# Substitutions in a minibinder against a DUF86 domain-containing protein

The target is a DUF86 domain-containing protein from Anaerolineae.

Target sequence: MQRLEQYINELEKHRPVTLEMLRNEFTRQLAVEWAFQAAIESCTDIAAHLVSVYQLGHPQESRDVYQFLIDTGYLDRPFGQAMMAMVGFRNRLVHLYWDVDVEKLYQYLQEDLKLLRQFRDFTLQIITAEEDSD

Starting minibinder sequence: SEEEERRERIIRAAEEGQEELLEKEENGELDLQALVEVFVRVAGEDDGNTEVADAVVNMFKPQVDDEEDLESLFRILMRFFNRIIKYFRQ

Backbone model:
């Protein structure tokens, strides 16, 4: 949780840059790529923990955890599917088969950072609900 | 020109960084300190903005616990340097 917040905060620092700045600043490209990869991995680890704790299924791969959260009603389908798409993006970053072009990286930074915040908020709501139940 | 000189400095730094890390990896001398030092040196030629380079270091240092993590960071930095070289040689 605390590390996810750190990665989201790092991404926010870079959000004001222009596409041209991102295209020409390679260290910034790496910072954004790393923060996205780490944030998505943190979300997936949290999702995997929830699947395990609530016994929602036995995932075969990383994106399965989001499908289980969808199927059991923890996540709505559009949001859960968007998170599954982010796993695909993260896998491309990690495997390094080809560079993600800067325009797509910029698009994720401008448009998809909100998904990471939404997942953080979802996680906080679950934690709060459990504390109240005890 | 000034831009031509910057281009040459950045390419040289990235190539020297790759050579240094490859030599250390081949000799079994690759460690986190070497990765950080080479990265910071190359990043300094990219934009001179130490804040962004420091942020990157602060994100990846806590994630390196074992040899697998070290190898992953090695590959990421080699890709980063190669991206720089390819951009300026086109």
């Amino acid at each position: 949780m605390q590390r996810l917040e750190q990665y989201i905060n790092e991404l926010e620092k870079h959000r004001p840059v222009t596409l041209e700045m991102l295209r020409n600043e390679f260290t910034r490209q790496l910072a954004v790529e790393w923060a996205f990869q780490a944030a998505i991995e943190s979300c997936t680890d949290i999702a995997a923990h929830l699947v395990s704790v609530y016994q929602l299924g036995h995932p075969q791969e990383s994106r399965d955890v989001y499908q289980f959260l969808i199927d059991t009603g923890y996540l709505d389908r559009p949001f859960g599917q968007a998170m599954m798409a982010m796993v695909g993006f993260r896998n491309r970053l990690v495997h390094l088969y080809w560079d993600v072009d800067v325009e797509k990286l910029y698009q994720y930074l401008q448009e998809d950072l909100k998904l990471l915040r939404q997942f953080r908020d979802f996680t906080l709501q679950i934690i709060t609900a459990e504390e109240d139940s005890d | 020109s000034e831009e031509e000189e910057r281009r040459e400095r950045i390419i040289r730094a990235a190539e020297e960084g790759q050579e240094e890390l490859l030599e250390k990896e081949e000799n079994g001398e690759l460690d986190l300190q070497a990765l950080v030092e080479v990265f910071v040196r190359v990043a300094g030629e990219d934009d001179g903005n130490t804040e962004v380079a420091d942020a990157v270091v602060n994100m990846f240092k806590p994630q390196v616990d074992d040899e697998e993590d070290l190898e992953s960071l090695f590959r990421i930095l080699m890709r980063f340097f190669n991206r720089i070289i390819k951009y300026f040689r086109q």

Every structure here is computed, and every verdict on binding comes from a predicted interface rather than a measurement.

## 1. Phenylalanine 39 to isoleucine

For the phenylalanine 39 to isoleucine variant, predicted affinity declines sharply. In the starting design, our baseline, Phe39 on helix 2 rests against the target's Leu30. With isoleucine, the binder cannot be placed reliably. Both residues are hydrophobic, so the ring's reach or flat shape may matter. Phe39 stays.

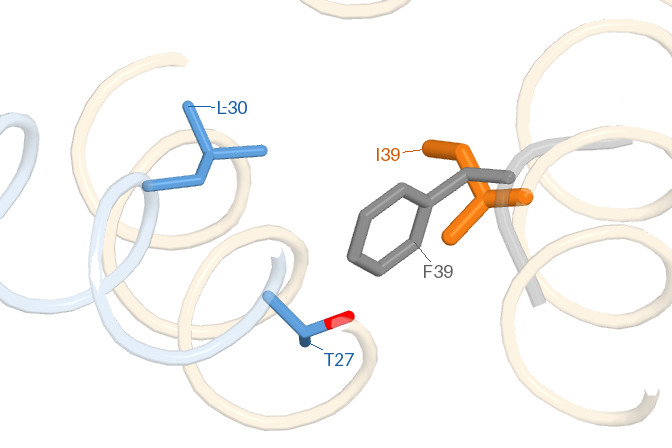
Phenylalanine 39 to isoleucine, overlaid on the baseline pose near Thr27 and Leu30, with the old side chain gray, the new one orange and target residues blue. Dashes in these pictures mark polar contacts in a single prediction; the text follows the consensus of the predictions, so the two can differ.

## 2. Valine 52 to leucine

Valine 52 to leucine is likely a major setback. On helix 3, valine sits against the target's His14 and Thr27. Leucine keeps Thr27 but trades His14 for Arg28, suggesting that the shorter side chain fits better. A new hydrogen bond from the binder's Arg79 to the backbone of target Leu96 does not compensate.

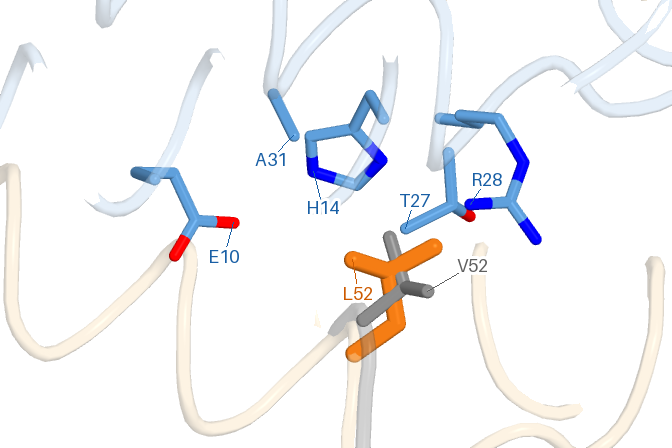
Valine 52 to leucine, with the target's His14, Thr27 and Arg28.

## 3. Arginine 79 to lysine

With arginine 79 changed to lysine, the binder is predicted to outperform the baseline. On helix 4, arginine forms a salt bridge with the target's Asp99, whereas lysine lies against both Tyr97 and Asp99. The binder's Arg83 now bridges to Asp99, and its Ile76 gains contact with Tyr97. The slimmer lysine may let its neighbors engage this target loop while preserving the positive charge. This variant becomes the baseline.

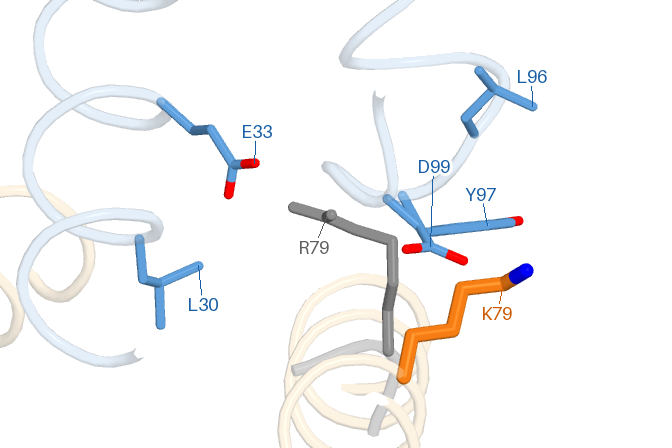
Arginine 79 to lysine, with the target's Tyr97 and Asp99.

## 4. Phenylalanine 39 to arginine and alanine 43 to lysine

Phenylalanine 39 to arginine with alanine 43 to lysine gives a much worse predicted binder. The original helix 2 residues touch the target's Leu30 and Thr27, respectively. Both replacements form salt bridges with target Glu33, and Arg39 also hydrogen-bonds to Tyr97, but the binder adopts a different pose. Attractive new contacts need not make up for the arrangement they replace.

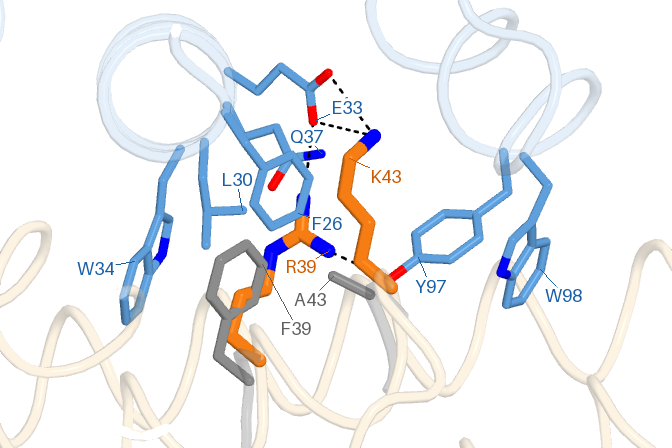
Phenylalanine 39 to arginine and alanine 43 to lysine near the target's Leu30, Glu33 and Tyr97, with the old binder overlaid on the new pose.

## 5. Glutamine 63 to serine

Should glutamine 63 become serine, recognition of the target is expected to deteriorate. From helix 3, glutamine leans on the target's Trp34 and hydrogen-bonds to Gln37. Serine is polar too, but probably too short, and only grazes Trp34. The binder also loses the hydrogen bond from Arg75 to target Tyr97 and the salt bridge from Arg83 to target Asp99.

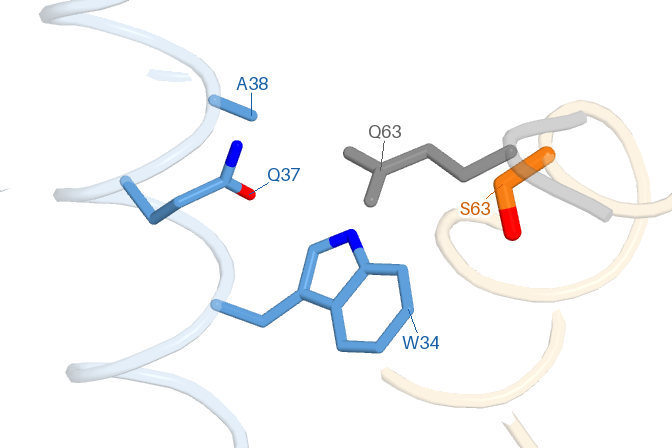
Glutamine 63 to serine, with the target's Trp34 and Gln37.

## 6. Leucine 73 to glutamate and lysine 79 to phenylalanine

In the variant combining leucine 73 to glutamate with lysine 79 to phenylalanine, the modelled interaction is greatly weakened. Glu73 on helix 4 retains leucine's contact with the target's Trp34 and adds a hydrogen bond. Phe79 leaves target Tyr97 and Asp99 and merely brushes Val94, while the binder's Arg75 also releases Tyr97. Either a charge beside Trp34 or the looser hold on the loop could be responsible.

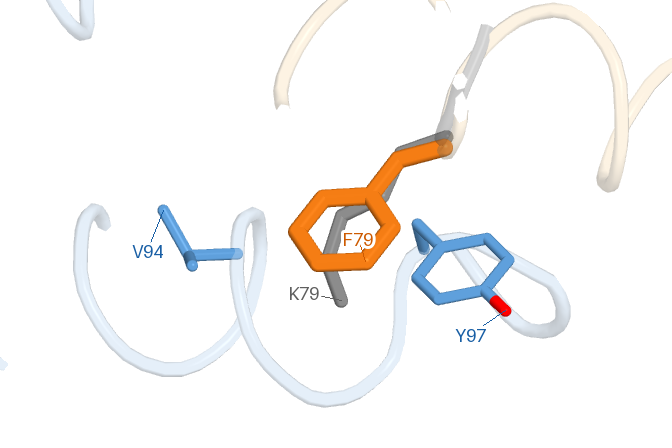
Lysine 79 to phenylalanine near the target's Val94 and Tyr97, with the old binder overlaid on the new pose.

## 7. Methionine 59 to arginine and phenylalanine 80 to valine

For methionine 59 to arginine plus phenylalanine 80 to valine, predicted affinity falls steeply. Met59 on helix 3 nestles among the target's Tyr7, Glu10, Ala31, Trp34 and Ala35, while Phe80 on helix 4 covers Phe26, Thr27 and Leu30. No dependable pose emerges for the variant. Adding charge to one largely nonpolar patch and removing bulk from another could each be costly.

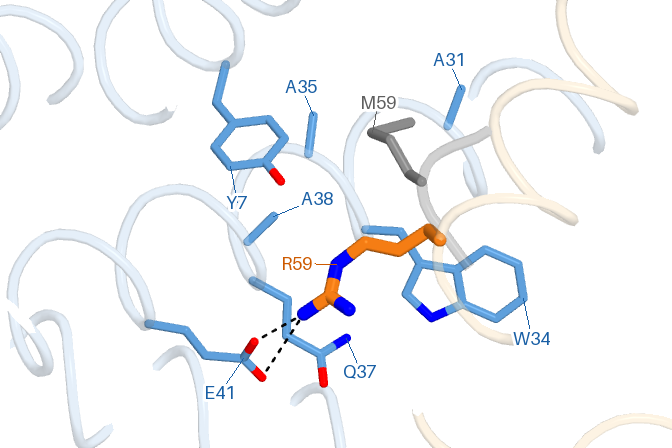
Methionine 59 to arginine, with the target's Tyr7, Ala31, Trp34 and Ala35.

## 8. Alanine 55 to histidine and isoleucine 76 to phenylalanine

Alanine 55 to histidine with isoleucine 76 to phenylalanine is likely a large step backward. Ala55 on helix 3 hardly reaches the target's Glu10, whereas Ile76 on helix 4 fits against Trp34, Tyr97 and Trp98. Both replacements add rings, so crowding is plausible, but the variant's placement is too uncertain to tell.

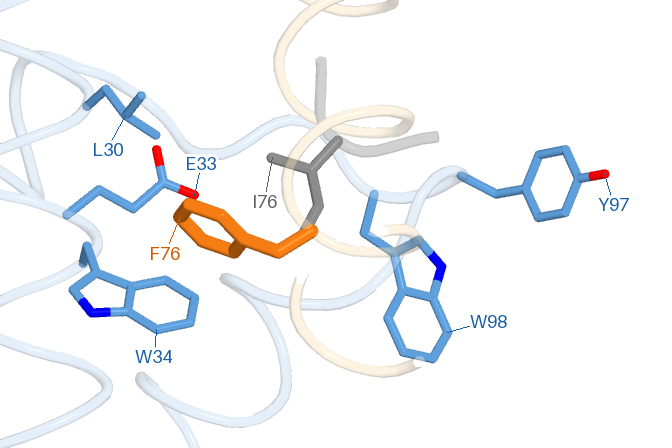
Isoleucine 76 to phenylalanine, with the target's Trp34, Tyr97 and Trp98.

## 9. Phenylalanine 60 to leucine and arginine 83 to asparagine

With phenylalanine 60 changed to leucine and arginine 83 to asparagine, the binder is predicted to fall far short of the baseline. Leu60 on helix 3 preserves contact with the target's Trp34. Arg83 on helix 4 touches target Phe26, bridges to Glu33 and Asp99, and hydrogen-bonds to Gln29 and the Trp98 backbone. Short, neutral asparagine keeps only a faint contact with Phe26. Losing this network is the likelier cause, though neither substitution is tested alone.

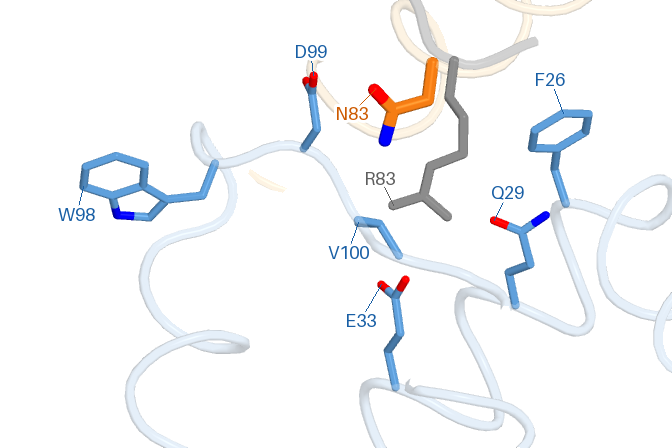
Arginine 83 to asparagine, with the target's Gln29, Glu33, Trp98 and Asp99.

## 10. Phenylalanine 39 to leucine

Phenylalanine 39 to leucine makes a far poorer predicted binder. As with isoleucine, replacing the ring that meets the target's Leu30 leaves no trustworthy pose. Moving the side chain's branch point does not help, strengthening the inference that hydrophobicity alone is insufficient here.

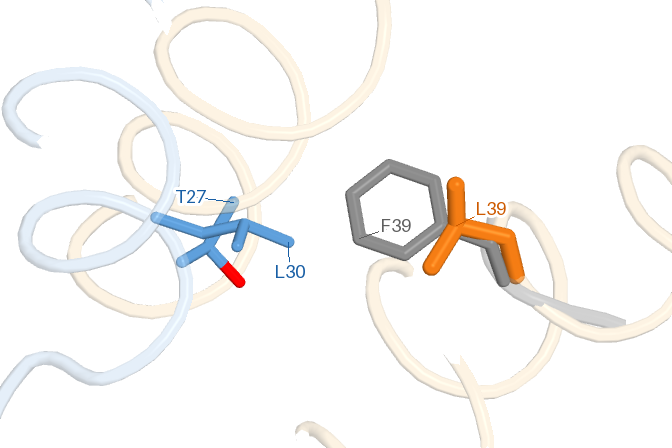
Phenylalanine 39 to leucine, overlaid on the baseline pose near the target's Thr27 and Leu30.

## 11. Arginine 75 to tryptophan and isoleucine 84 to tyrosine

Should arginine 75 become tryptophan and isoleucine 84 become tyrosine, recognition is expected to deteriorate greatly. On helix 4, Trp75 gives up arginine's packing and hydrogen bond with the target's Tyr97 and finds no lasting partner. Tyr84 keeps isoleucine's contact with target Phe26, reaches Leu30 and hydrogen-bonds to Thr27. However, the binder's Phe39, Ala43 and Asp46 lose packing on those same residues, so tyrosine may be displacing them.

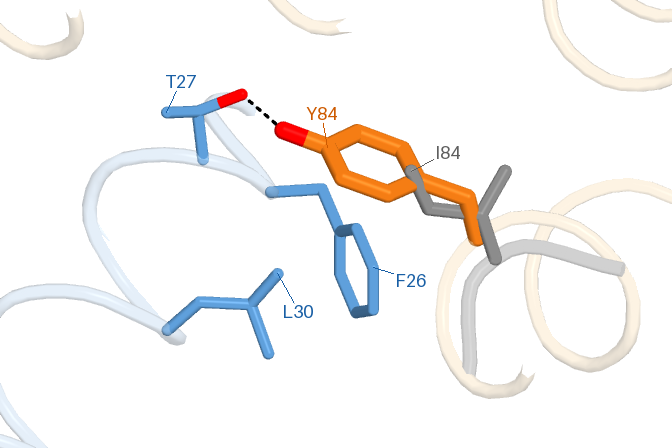
Isoleucine 84 to tyrosine near the target's Phe26, Thr27 and Leu30, with the old binder overlaid on the new pose.

## 12. Phenylalanine 60 to tryptophan and phenylalanine 88 to isoleucine

In the variant pairing phenylalanine 60 to tryptophan with phenylalanine 88 to isoleucine, the computed interaction is much weaker. Trp60 keeps the target's Trp34 and adds Leu30, but the binder's Val56 loses Leu30 and its Met59 loses Ala31. Ile88 on helix 4 still touches target Phe26. The larger ring may disturb helix 3 packing, although the smaller residue at 88 could also contribute.

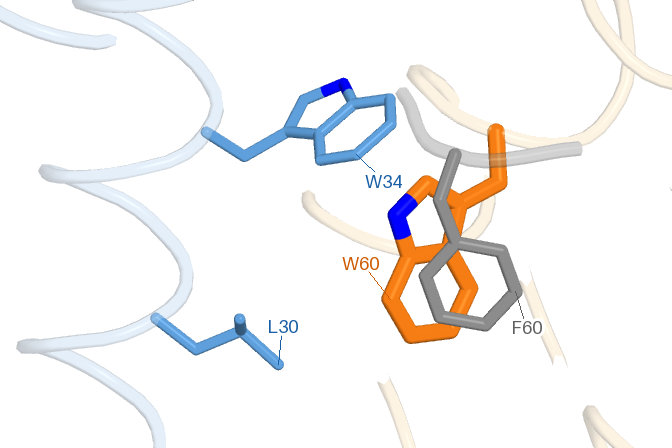
Phenylalanine 60 to tryptophan, with the target's Leu30 and Trp34.

## 13. Alanine 43 to glutamate

For the alanine 43 to glutamate variant, predicted affinity drops heavily. Alanine's methyl group sits against the target's Thr27, and with glutamate the binder finds no convincing position. Together with the earlier pair containing Lys43, this suggests little room for a long side chain of either charge.

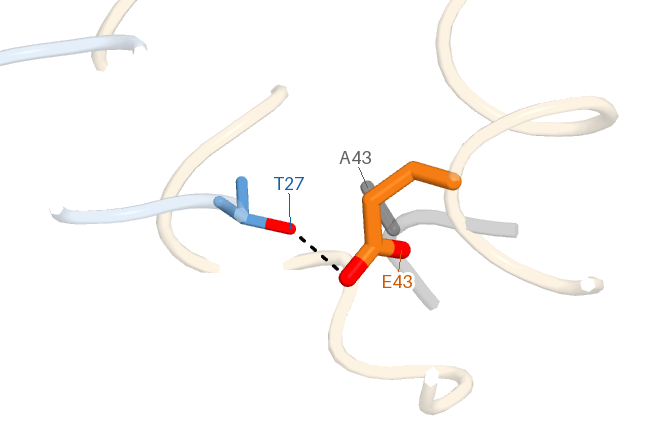
Alanine 43 to glutamate, with the target's Thr27.

## 14. Phenylalanine 60 to histidine and arginine 83 to lysine

Phenylalanine 60 to histidine with arginine 83 to lysine is likely a severe setback. The variant has no reliable pose, so we can only reason from chemistry. Histidine offers the target's Trp34 a smaller, more polar ring. Lysine keeps the charge but lacks arginine's broad guanidinium group, which can bond to several partners at once.

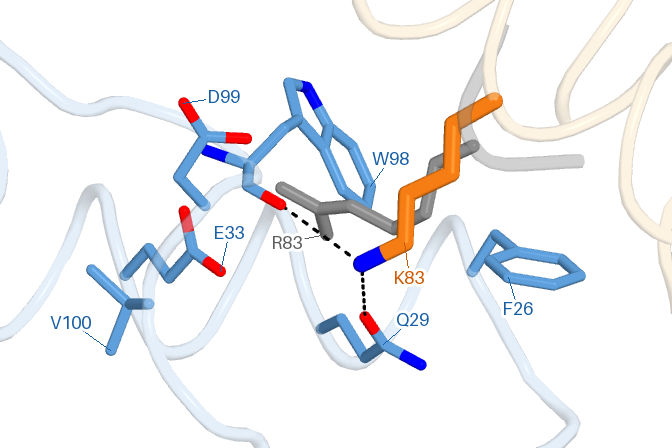
Arginine 83 to lysine, with the target's Gln29, Glu33, Trp98 and Asp99.

## 15. Isoleucine 84 to leucine

With isoleucine 84 changed to leucine, the binder is predicted to underperform the baseline. Both isomers touch the target's Phe26, but three other binder contacts disappear: Ala43 with Thr27, Asp46's packing on Phe26, and Arg83's salt bridge to Asp99. The first two also vanish in the Tyr84 variant, hinting that isoleucine's shape helps seat helix 2.

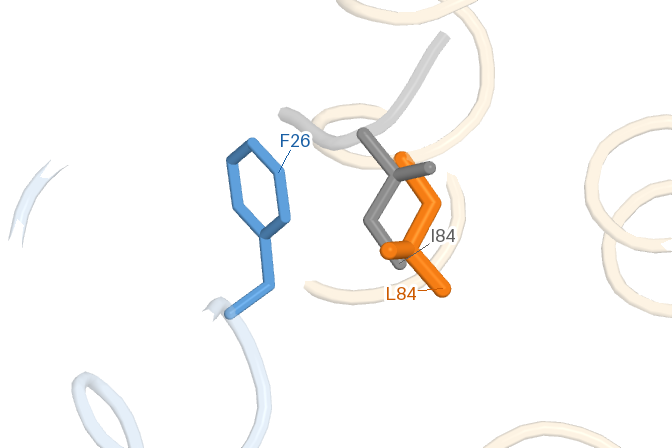
Isoleucine 84 to leucine, with the target's Phe26.

## 16. Aspartate 65 to histidine and phenylalanine 80 to tryptophan

Aspartate 65 to histidine with phenylalanine 80 to tryptophan yields a better predicted binder. Position 65 lies in a loop and makes no consistent target contact with either residue. Trp80 keeps phenylalanine's packing on the target's Phe26, Thr27 and Leu30 and adds a hydrogen bond to the Phe26 backbone, although the binder's Arg83 loses contact with Phe26. The indole's hydrogen bond is a plausible source of the gain, but the pair is not separated. Both substitutions are kept.

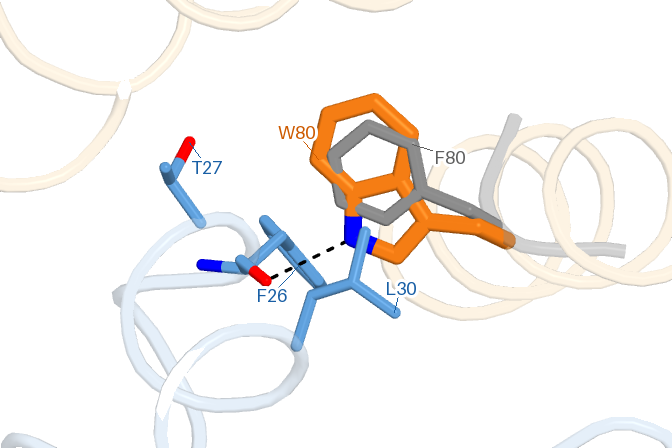
Phenylalanine 80 to tryptophan, with the target's Phe26, Thr27 and Leu30.

## What the predictions favor

The best design carries His65, Lys79 and Trp80. It has a confidently modelled interface and is predicted to bind far better than the start.

Final sequence: SEEEERRERIIRAAEEGQEELLEKEENGELDLQALVEVFVRVAGEDDGNTEVADAVVNMFKPQVHDEEDLESLFRILMKWFNRIIKYFRQ

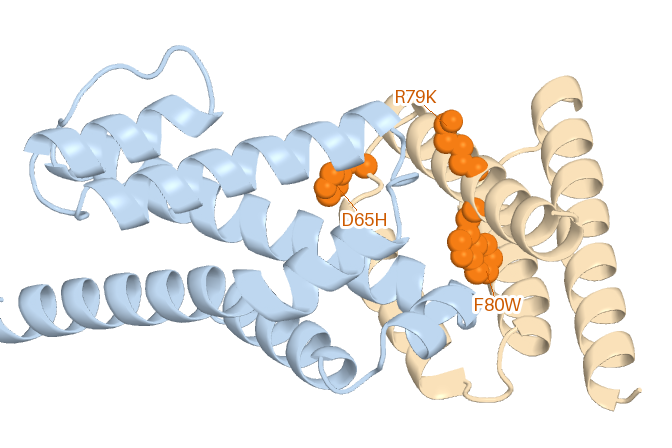
The final complex, with the target pale blue, the binder pale orange and the side chains that differ from the start as orange spheres.

The predictions favor close-fitting hydrophobic side chains over the target's Phe26, Thr27, Leu30 and Trp34. On the binder, that means aromatic Phe39, small Ala43, compact Val52 and branched Ile84, with Trp80 supplying both bulk and a hydrogen-bond donor. Met59, Phe60, Leu73 and Ile76 surround target Trp34, though their preferences rest only on paired substitutions.

Polar positions appear to need reach. The binder's Gln63 hydrogen-bonds to target Trp34 and Gln37, its Arg75 and Lys79 lie against Tyr97, and its Arg83 links Glu33 with Asp99. The binder's Asp46 and Tyr87, never varied, hydrogen-bond to the target at Asn24, Phe26 and Thr27.

The predictions discourage charges in the nonpolar patches, shortening at 63 or 83, and the assumption that similar hydrophobic residues are interchangeable. Above all, they disfavor gaining a contact at the expense of the packing around it.